The target was a polymer-forming cytoskeletal protein from Pseudomonadota, possibly a single domain of it. Its site was an exposed strand edge with the neighboring strands and loops, approached by a 93-residue minibinder.

Target sequence: MLGNRSKTNPVATPAETTSLIAGGTQIRGDVTFNGRLHVDGSVEGALLGEGDNAVLTLSNSARIKGEITAPHVVINGEVNGDVTATQRLELAAGARVEGNVYYKVMEMSAGAQINGKIVHRAEPPRQLAAPGGAGEGADEFALSGAAST

Starting binder: PRKRRLDRIIFDTDDDGYDYIELIFEDGSEEIFYLAPADDEDYINIKDRGGRVYTVPFSNFFSFFTERFEFPENSGSRKQLFDDYWESRRRRR

Here is the predicted structure of the unmutated complex.
């Protein structure tokens, strides 16, 4: 088992079929997909990945002007617009986002830059001080050396 | 002392609903820290892999990690990730 509490697969397992917007291609309009979409070119419009397994991958040459919504988003290029990754967002070293980013799971590499709000999706985290059965967890974090660094 | 250099950071929630941070270093090693609110809402509890719990003020949340591990240049967006994570929790929506 790689890693402890996370799925250590670096990217969701790709679907068997991949669509490609190649370098030099420009799309003006919205793109909807439900498998893997890889972008080297430019899109001016919304990118919408449908289905639990949709994966959007933006290479370092990708230029997006518009909003992105998909369950799995991997960014190594430029986005001017908001990004909503409903399950997992990966920001590689070349990622440049001008807009707000909404994520459930975030993986951020050195060099990634976001100019906008970075918003964790809305479920409140479970408190470790609240017990999985009554009193156990309440004192676990309260007993740390609060003055320790 | 040689701090391990951070390659990437993952914010995630385990199957039981506990938030954690996974740090992946350039040498391939990993560290995991669990996160929970402290009794004082201006503090956060951080639990390491060995089970040791640190209670730190919000203002020291990011520095807790940069004091222990080397963060590469241009880590401003990573600091923002920590700050905004805390804000999201305080609002609890």
């Amino acid at each position: 088992m790689l890693g402890n509490r996370s799925k250590t697969n670096p990217v969701a397992t790709p679907a068997e079929t991949t669509s490609l917007i190649a370098g030099g291609t420009q799309i003006r309009g919205d793109v909807t997909f439900n498998g893997r979409l890889h972008v080297d070119g430019s899109v001016e419009g919304a990118l919408l990945g449908e289905g639990d397994n949709a994966v959007l991958t933006l290479s370092n040459s990708a230029r997006i002007k518009g909003e992105i919504t998909a369950p799995h988003v991997v960014i190594n290029g430029e986005v001017n617009g908001d990004v909503t990754a409903t399950q997992r967002l990966e920001l590689a070293a070349g990622a440049r986002v001008e807009g707000n980013v909404y994520y459930k799971v975030m993986e951020m590499s050195a060099g990634a830059q976001i100019n906008g709000k970075i918003v964790h999706r809305a479920e409140p985290p479970r408190q470790l001080a609240a017990p999985g059965g009554a009193g156990e967890g309440a004192d676990e974090f309260a007993l740390s050396g609060a003055a320790s660094t | 002392p040689r701090k391990r250099r951070l390659d990437r950071i993952i914010f995630d929630t385990d199957d039981d609903g506990y938030d954690y941070i996974e740090l992946i270093f350039e040498d391939g090693s990993e560290e995991i820290f669990y996160l929970a609110p402290a009794d004082d809402e201006d503090y956060i509890n951080i639990k390491d892999r060995g089970g040791r719990v640190y209670t730190v003020p919000f203002s020291n949340f990011f520095s807790f990690f940069t004091e222990r591990f080397e963060f590469p240049e241009n880590s401003g967006s990573r600091k923002q990730l920590f700050d905004d994570y805390w804000e999201s929790r305080r609002r609890r929506r």

At the start, the binder's first strand paired with the backbone of target Met106, Met108 and Ala110, while its second helix lay against target Tyr103, Met106, Met108 and Ile118. All structures and outcomes here were computed, and none was confirmed by experiment. Each round mutated the template, the best binder so far. Mutated residues below are the binder's, and their contact partners are the target's.

## Round 1: position 67

Glutamate 67, in the first helix with no steady target contact, was changed to leucine. Predicted affinity declined from the template's. The leucine made no steady contact either, and although the binder sat differently, the contacts did not explain the loss.

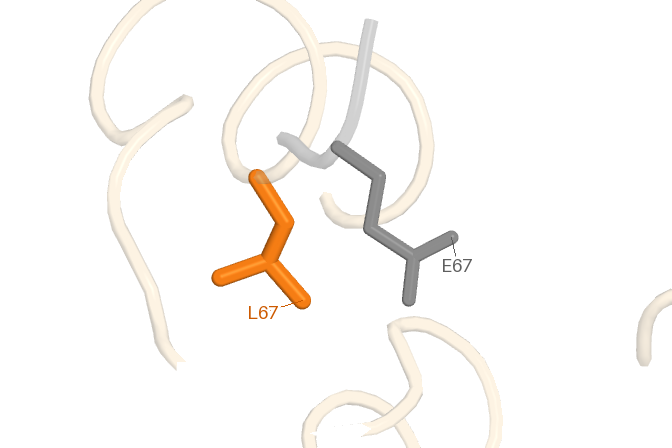
Glutamate 67 to leucine, with no target residue near enough to draw; close-ups show old side chains gray, new ones orange and target residues blue. The close-ups each come from a single predicted structure, whose polar contacts are dashed; the description keeps to bonds found in a majority of the models.

## Round 2: position 8

Arginine 8 to glutamine replaced a first-strand residue that lay against Glu107 and Ser109 and formed a salt bridge with Glu107. The mutation was predicted to be unfavorable. Glutamine still touched Ser109 and hydrogen-bonded to Glu107, but a neutral amide probably could not replace the charge pairing. Binder Leu81 also lost Met108.

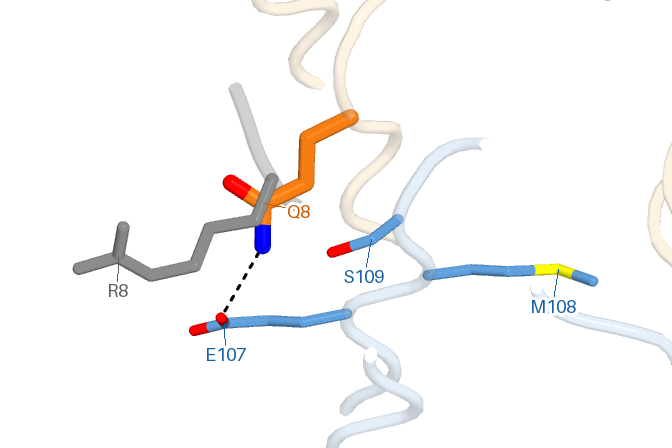
Arginine 8 to glutamine, with target Glu107, Met108 and Ser109.

## Round 3: positions 18, 35, 72 and 88

This round combined tyrosine 18 to methionine, leucine 35 to isoleucine, proline 72 to phenylalanine and serine 88 to tyrosine. The old residues only grazed the target: Tyr18 around Arg126, Leu35 at Phe141, Pro72 at Ala110 and Ser88 at Val119 and His120. Per the model, binding moved downward. Met18 reached Leu128, Phe72 rested on Ala110, and Tyr88 met His120 and Ala122 and hydrogen-bonded to the Glu123 backbone. The added contacts did not explain the decline.

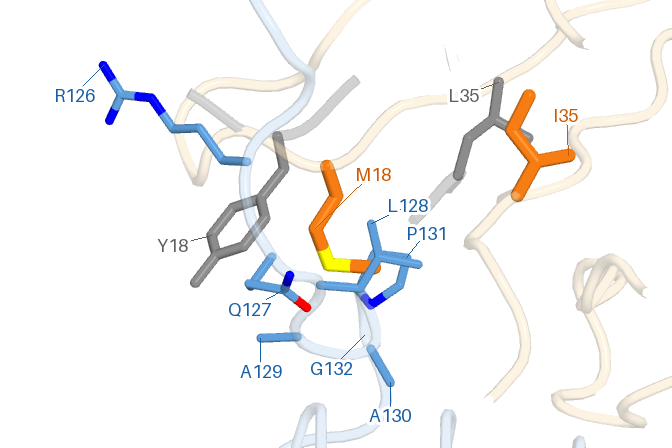
Tyrosine 18 to methionine and leucine 35 to isoleucine, with target Arg126 through Gly132.

## Round 4: positions 70 and 81

Glutamate 70 to aspartate, in a loop without steady contact, accompanied leucine 81 to phenylalanine. Leu81, in the second helix, had nestled against Tyr103, Met106, Met108 and Ile118. The variant was predicted to engage the target less strongly than the template. Phe81 kept Met108 and Ile118 and gained Ile114, but lost Tyr103 and Met106. The rigid ring may have fitted this hydrophobic patch poorly, though it was not tested alone.

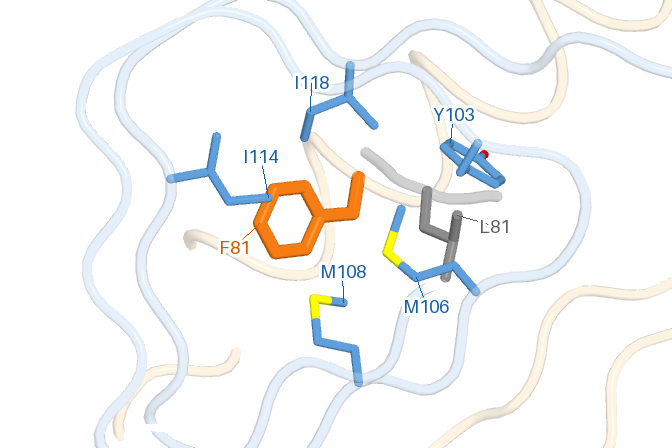
Leucine 81 to phenylalanine, with target Tyr103, Met106, Met108, Ile114 and Ile118.

## Round 5: positions 30 and 81

Glutamate 30 to asparagine, at a strand position without steady contact, came with leucine 81 to methionine on the same hydrophobic patch. As a result, predicted affinity decreased. Met81 retained the patch except for Tyr103. Leucine's branched shape may have mattered as well as its hydrophobicity, although Asn30 could have contributed.

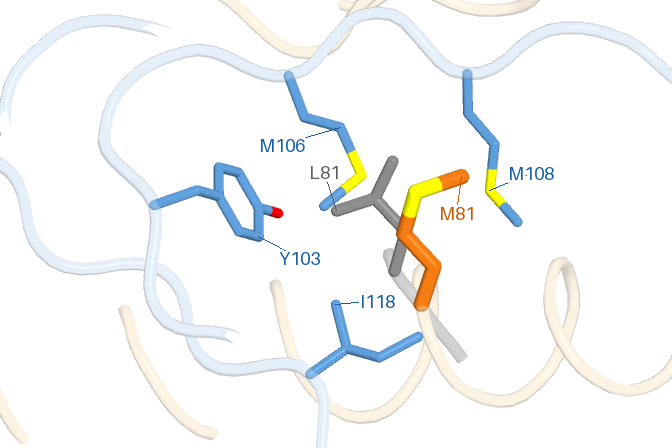
Leucine 81 to methionine, with target Tyr103, Met106, Met108 and Ile118.

## Round 6: positions 10 and 88

Isoleucine 10 to tyrosine was paired with serine 88 to leucine. Ile10 had rested on Glu107 from the pairing strand, and Ser88 had brushed Val119 and His120. Predicted affinity fell far below the template's. The model could not place the binder reliably. A bulky ring may have disturbed the strand pairing, but neither mutation was isolated.

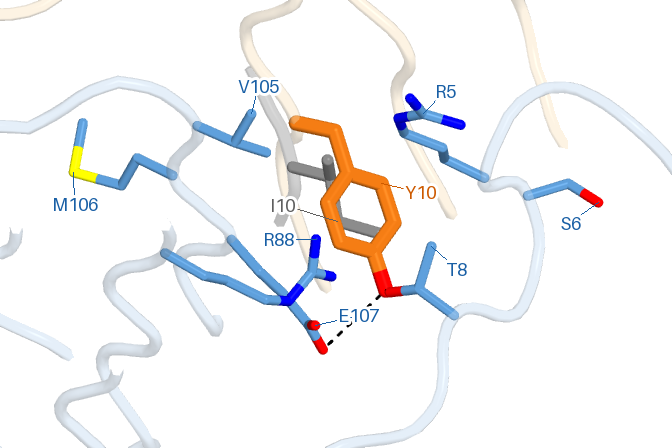
Isoleucine 10 to tyrosine, with target residues including Val105, Met106 and Glu107.

## Round 7: position 20

Tyrosine 20, in the second strand without steady target contact, became glycine. The prediction was strongly unfavorable, and no dependable binding position emerged. Glycine removes side-chain packing and favors strands poorly, so it may have undermined the binder's own sheet.

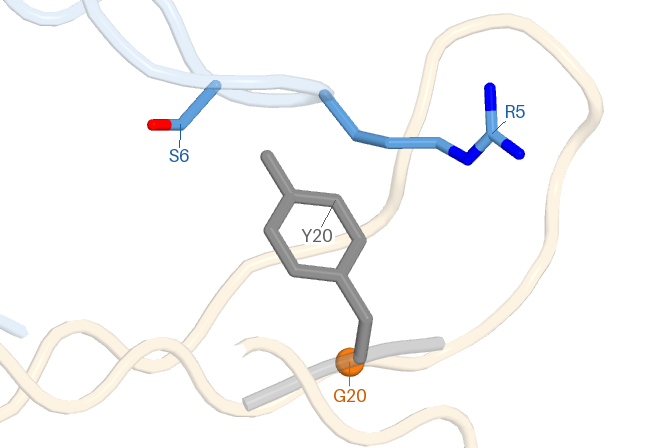
Tyrosine 20 to glycine, overlaid on the earlier pose, with target Arg5 and Ser6.

## Round 8: positions 9 and 47

Isoleucine 9 to valine was made with lysine 47 to leucine. Ile9 had shared a backbone hydrogen bond with Met108, while Lys47, in the fourth strand, had no steady partner. Modelled binding moved sharply upward, and this variant became the template. Val9 kept the bond and also packed against Met108, binder Arg78 settled onto Ser109, and Leu47 stayed off the target. The smaller side chain may have let the strands fit more closely, but credit could not be divided.

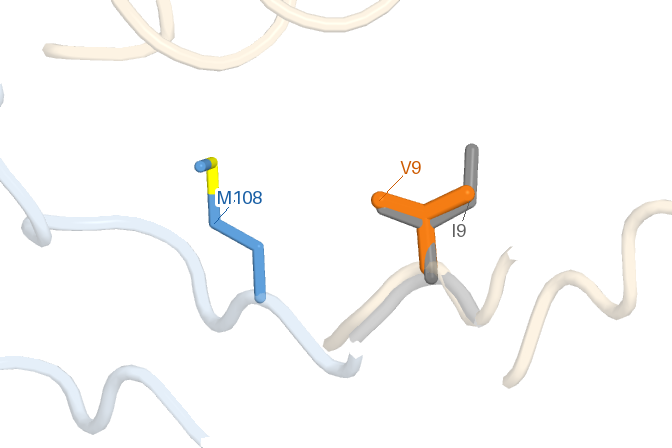
Isoleucine 9 to valine, with target Met108.

## Round 9: position 78

Arginine 78 to phenylalanine altered a second-helix residue lying across Met108, Ser109 and Ala110. The variant was predicted to bind more strongly and replaced the template. Phenylalanine covered the same residues, and binder Ser77 gained contact with Met108. A nonpolar ring probably suited this uncharged surface better than a flexible, charged side chain.

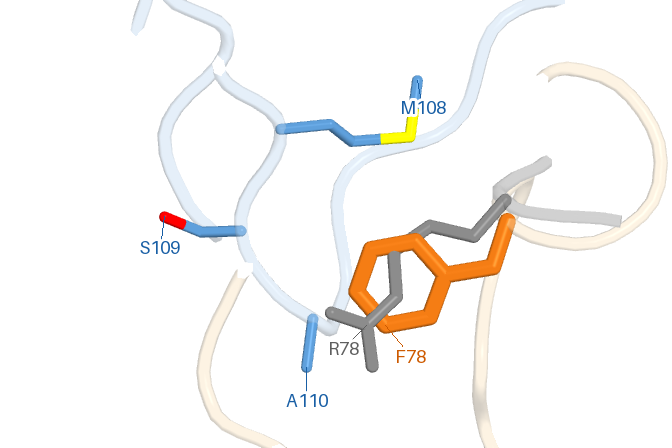
Arginine 78 to phenylalanine, with target Met108, Ser109 and Ala110.

## Round 10: positions 16, 52, 75 and 86

The mutations were aspartate 16 to glutamate, arginine 52 to lysine, serine 75 to asparagine and tryptophan 86 to phenylalanine. None of the old residues held a steady contact in this template. Predicted affinity increased, and all four were carried forward. The Glu16 backbone hydrogen-bonded to Arg126, Asn75 met Gln113, and binder Asn74 touched Gly111 and bonded to the Ala112 backbone. These loop contacts may have helped, though no mutation was tested separately.

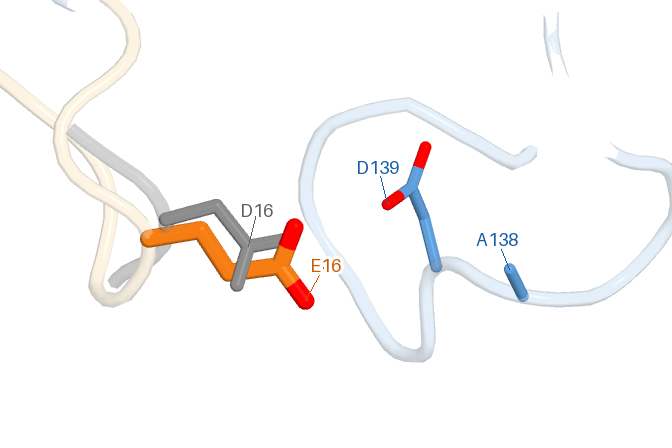
Aspartate 16 to glutamate, with target Ala138 and Asp139.

## Round 11: position 49

Arginine 49, a loop residue without a steady partner, was changed to methionine. Predicted affinity stayed about level, so the template was kept. Methionine also remained off the target, suggesting that the charge here mattered little.

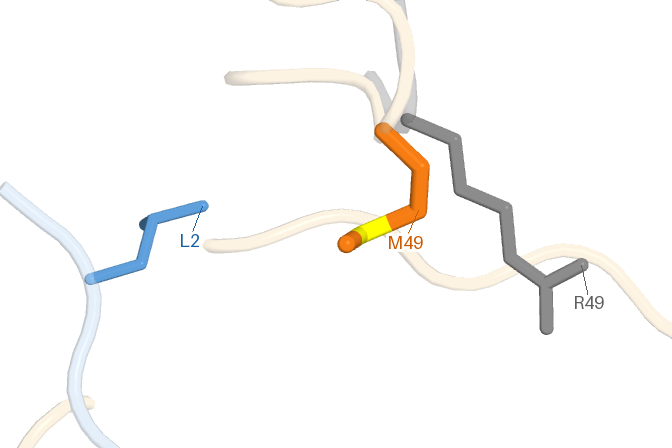
Arginine 49 to methionine, with target Leu2.

## Round 12: positions 18 and 49

Tyrosine 18 to phenylalanine joined arginine 49 to tyrosine. Tyr18 by now lay against Arg126 and Leu128, while Arg49 was free. The pair had essentially no predicted effect. Neither new residue held a steady contact, so Tyr18's hold on that target loop appeared dispensable.

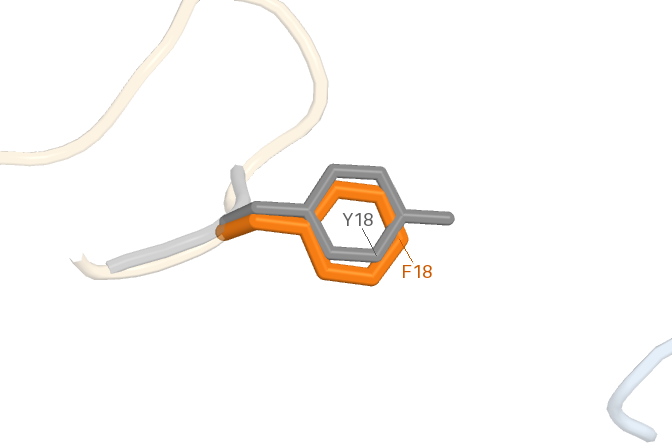
Tyrosine 18 to phenylalanine, with no target residue near enough to draw.

## Round 13: positions 11, 34, 37 and 84

This round brought phenylalanine 11 to valine, tyrosine 34 to tryptophan, proline 37 to asparagine and aspartate 84 to leucine. Phe11 had paired with the Met106 backbone, Tyr34 had no steady partner, Pro37 touched Gln127, and Asp84 hydrogen-bonded to the Ile118 backbone. Modelled binding barely moved. Val11 kept the pairing and packed against Tyr103 and Met106, and Leu84 met Lys117 and Ile118. Binder positions 37, 74 and 75 lost their contacts, perhaps offsetting the gains.

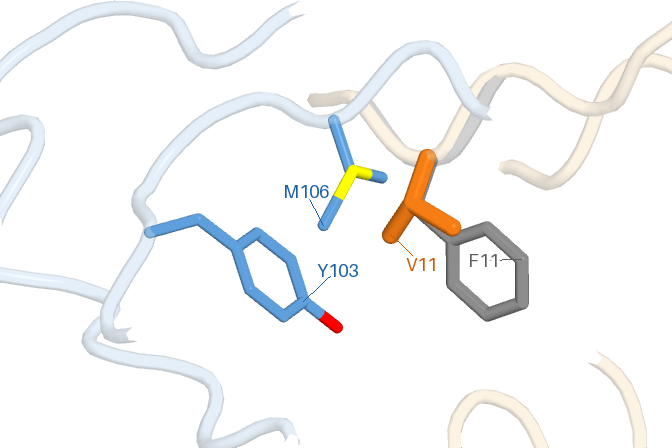
Phenylalanine 11 to valine, with target Tyr103 and Met106.

## Round 14: position 84

Aspartate 84 to valine changed only the helix residue bonded to the Ile118 backbone. The variant was predicted to bind about as strongly as the template. Valine leaned on Ile118, and binder Asp12 gained a salt bridge with target Arg88, while binder Asn74 and Asn75 lost contact. Hydrophobic packing apparently could stand in for the hydrogen bond.

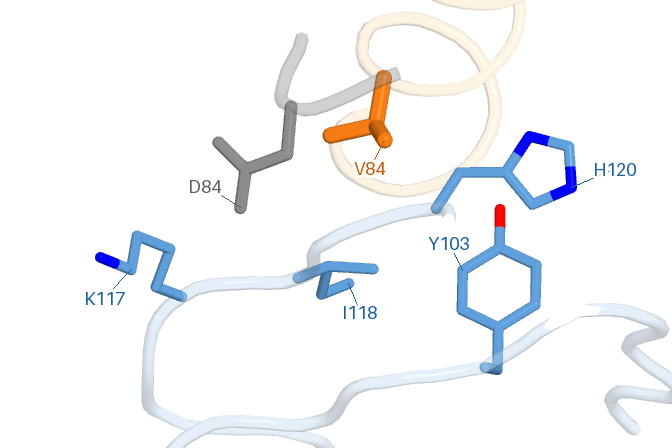
Aspartate 84 to valine, with target Tyr103, Lys117, Ile118 and His120.

## Round 15: positions 34, 49, 50 and 53

Tyrosine 34 to glutamate, arginine 49 to phenylalanine, glycine 50 to asparagine and valine 53 to glutamine were combined. Only Val53 had a steady partner, Pro131. Predicted affinity decreased. None of the replacements held the target, and binder Asn74 and Asn75 let go. Those loop contacts had vanished without cost before, so losing Pro131 or disturbing the binder's fold seemed likelier causes.

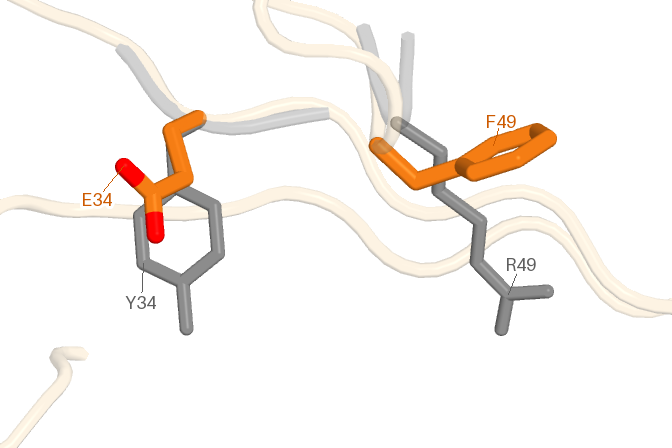
Tyrosine 34 to glutamate and arginine 49 to phenylalanine, with no target residue near enough to draw.

## Round 16: position 74

Asparagine 74 to aspartate charged a loop residue that had touched Gly111 and bonded to the Ala112 backbone. Predicted affinity showed no real departure from the template's. Aspartate only skimmed Gln113, binder Asn75 and Ser77 lost packing, and binder Arg92 gained a hydrogen bond to His120. The loop's contacts again appeared replaceable.

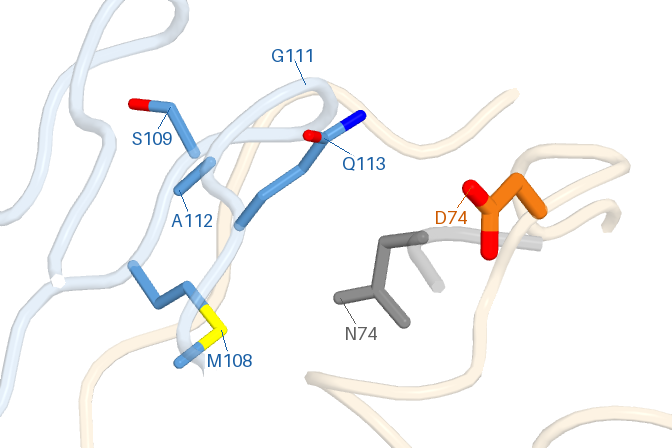
Asparagine 74 to aspartate, with target residues including Gly111, Ala112 and Gln113.

## Round 17: positions 80 and 81

Glutamine 80 to leucine accompanied leucine 81 to arginine. Gln80 had rested on Ile118, and Leu81 on Tyr103, Met106, Met108 and Ile118. The pair was predicted to be highly unfavorable, leaving no reliable bound arrangement. Forcing a charge into the hydrophobic patch was the likely cause, although Leu80 may have contributed.

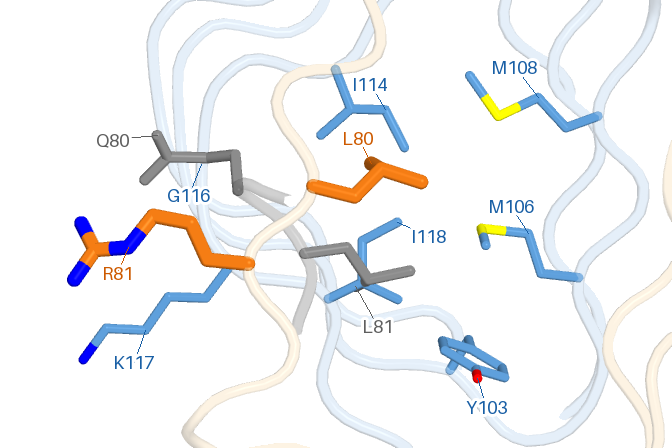
Leucine 81 to arginine and glutamine 80 to leucine, with target residues including Tyr103, Met106, Met108 and Ile118.

## Round 18: positions 16, 75, 78 and 84

The mutations were glutamate 16 to tryptophan, asparagine 75 to glutamine, phenylalanine 78 to tyrosine and aspartate 84 to glutamine. The old residues had contacted Arg126, Gln113, Met108 through Ala110, and Ile118, respectively. Per the model, binding dropped steeply. Trp16 kept its backbone bond, Gln75 lost contact, Gln84 rested on Ile118, and Tyr78 hydrogen-bonded to the backbone of Met108 through Ala110. Its hydroxyl may have intruded on the strand pairing, but the cause was not isolated.

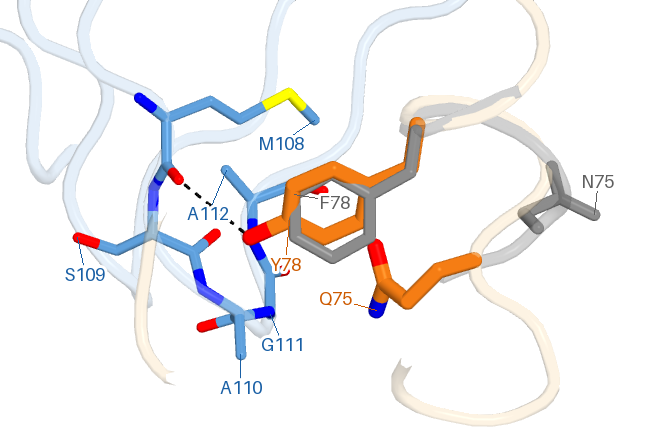
Phenylalanine 78 to tyrosine and asparagine 75 to glutamine, with target Met108 through Ala112.

## What the predictions favored

The best design came from round 10 and carried Val9, Glu16, Leu47, Lys52, Asn75, Phe78 and Phe86. It was predicted to bind far better than the start, with a confidently modelled interface.

Final binder: PRKRRLDRVIFDTDDEGYDYIELIFEDGSEEIFYLAPADDEDYINILDRGGKVYTVPFSNFFSFFTERFEFPENNGSFKQLFDDYFESRRRRR

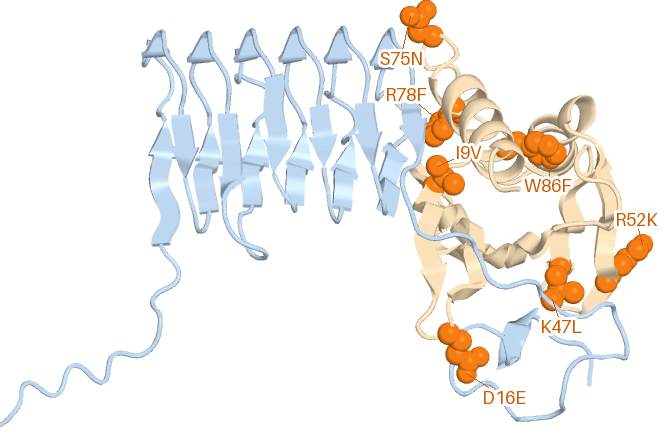
The final complex, target pale blue and binder pale orange, with side chains that differ from the start as orange spheres.

The predictions favored a binder strand pairing through positions 7, 9 and 11 with target Ala110, Met108 and Met106. That strand did best with a positive charge at 8 facing Glu107 and compact, branched side chains at 9 and 10. In the helix, they favored phenylalanine at 78 over Met108 through Ala110, and leucine at 81 on Tyr103, Met106, Met108 and Ile118. Position 84 accepted aspartate or an aliphatic residue, and loop positions 49 and 74 were tolerant.

The predictions argued against neutralizing Arg8 or putting glycine at 20. With less certainty, because other mutations came along, they also disfavored tyrosine at 10 or 78 and each replacement tried for Leu81, especially a charged one.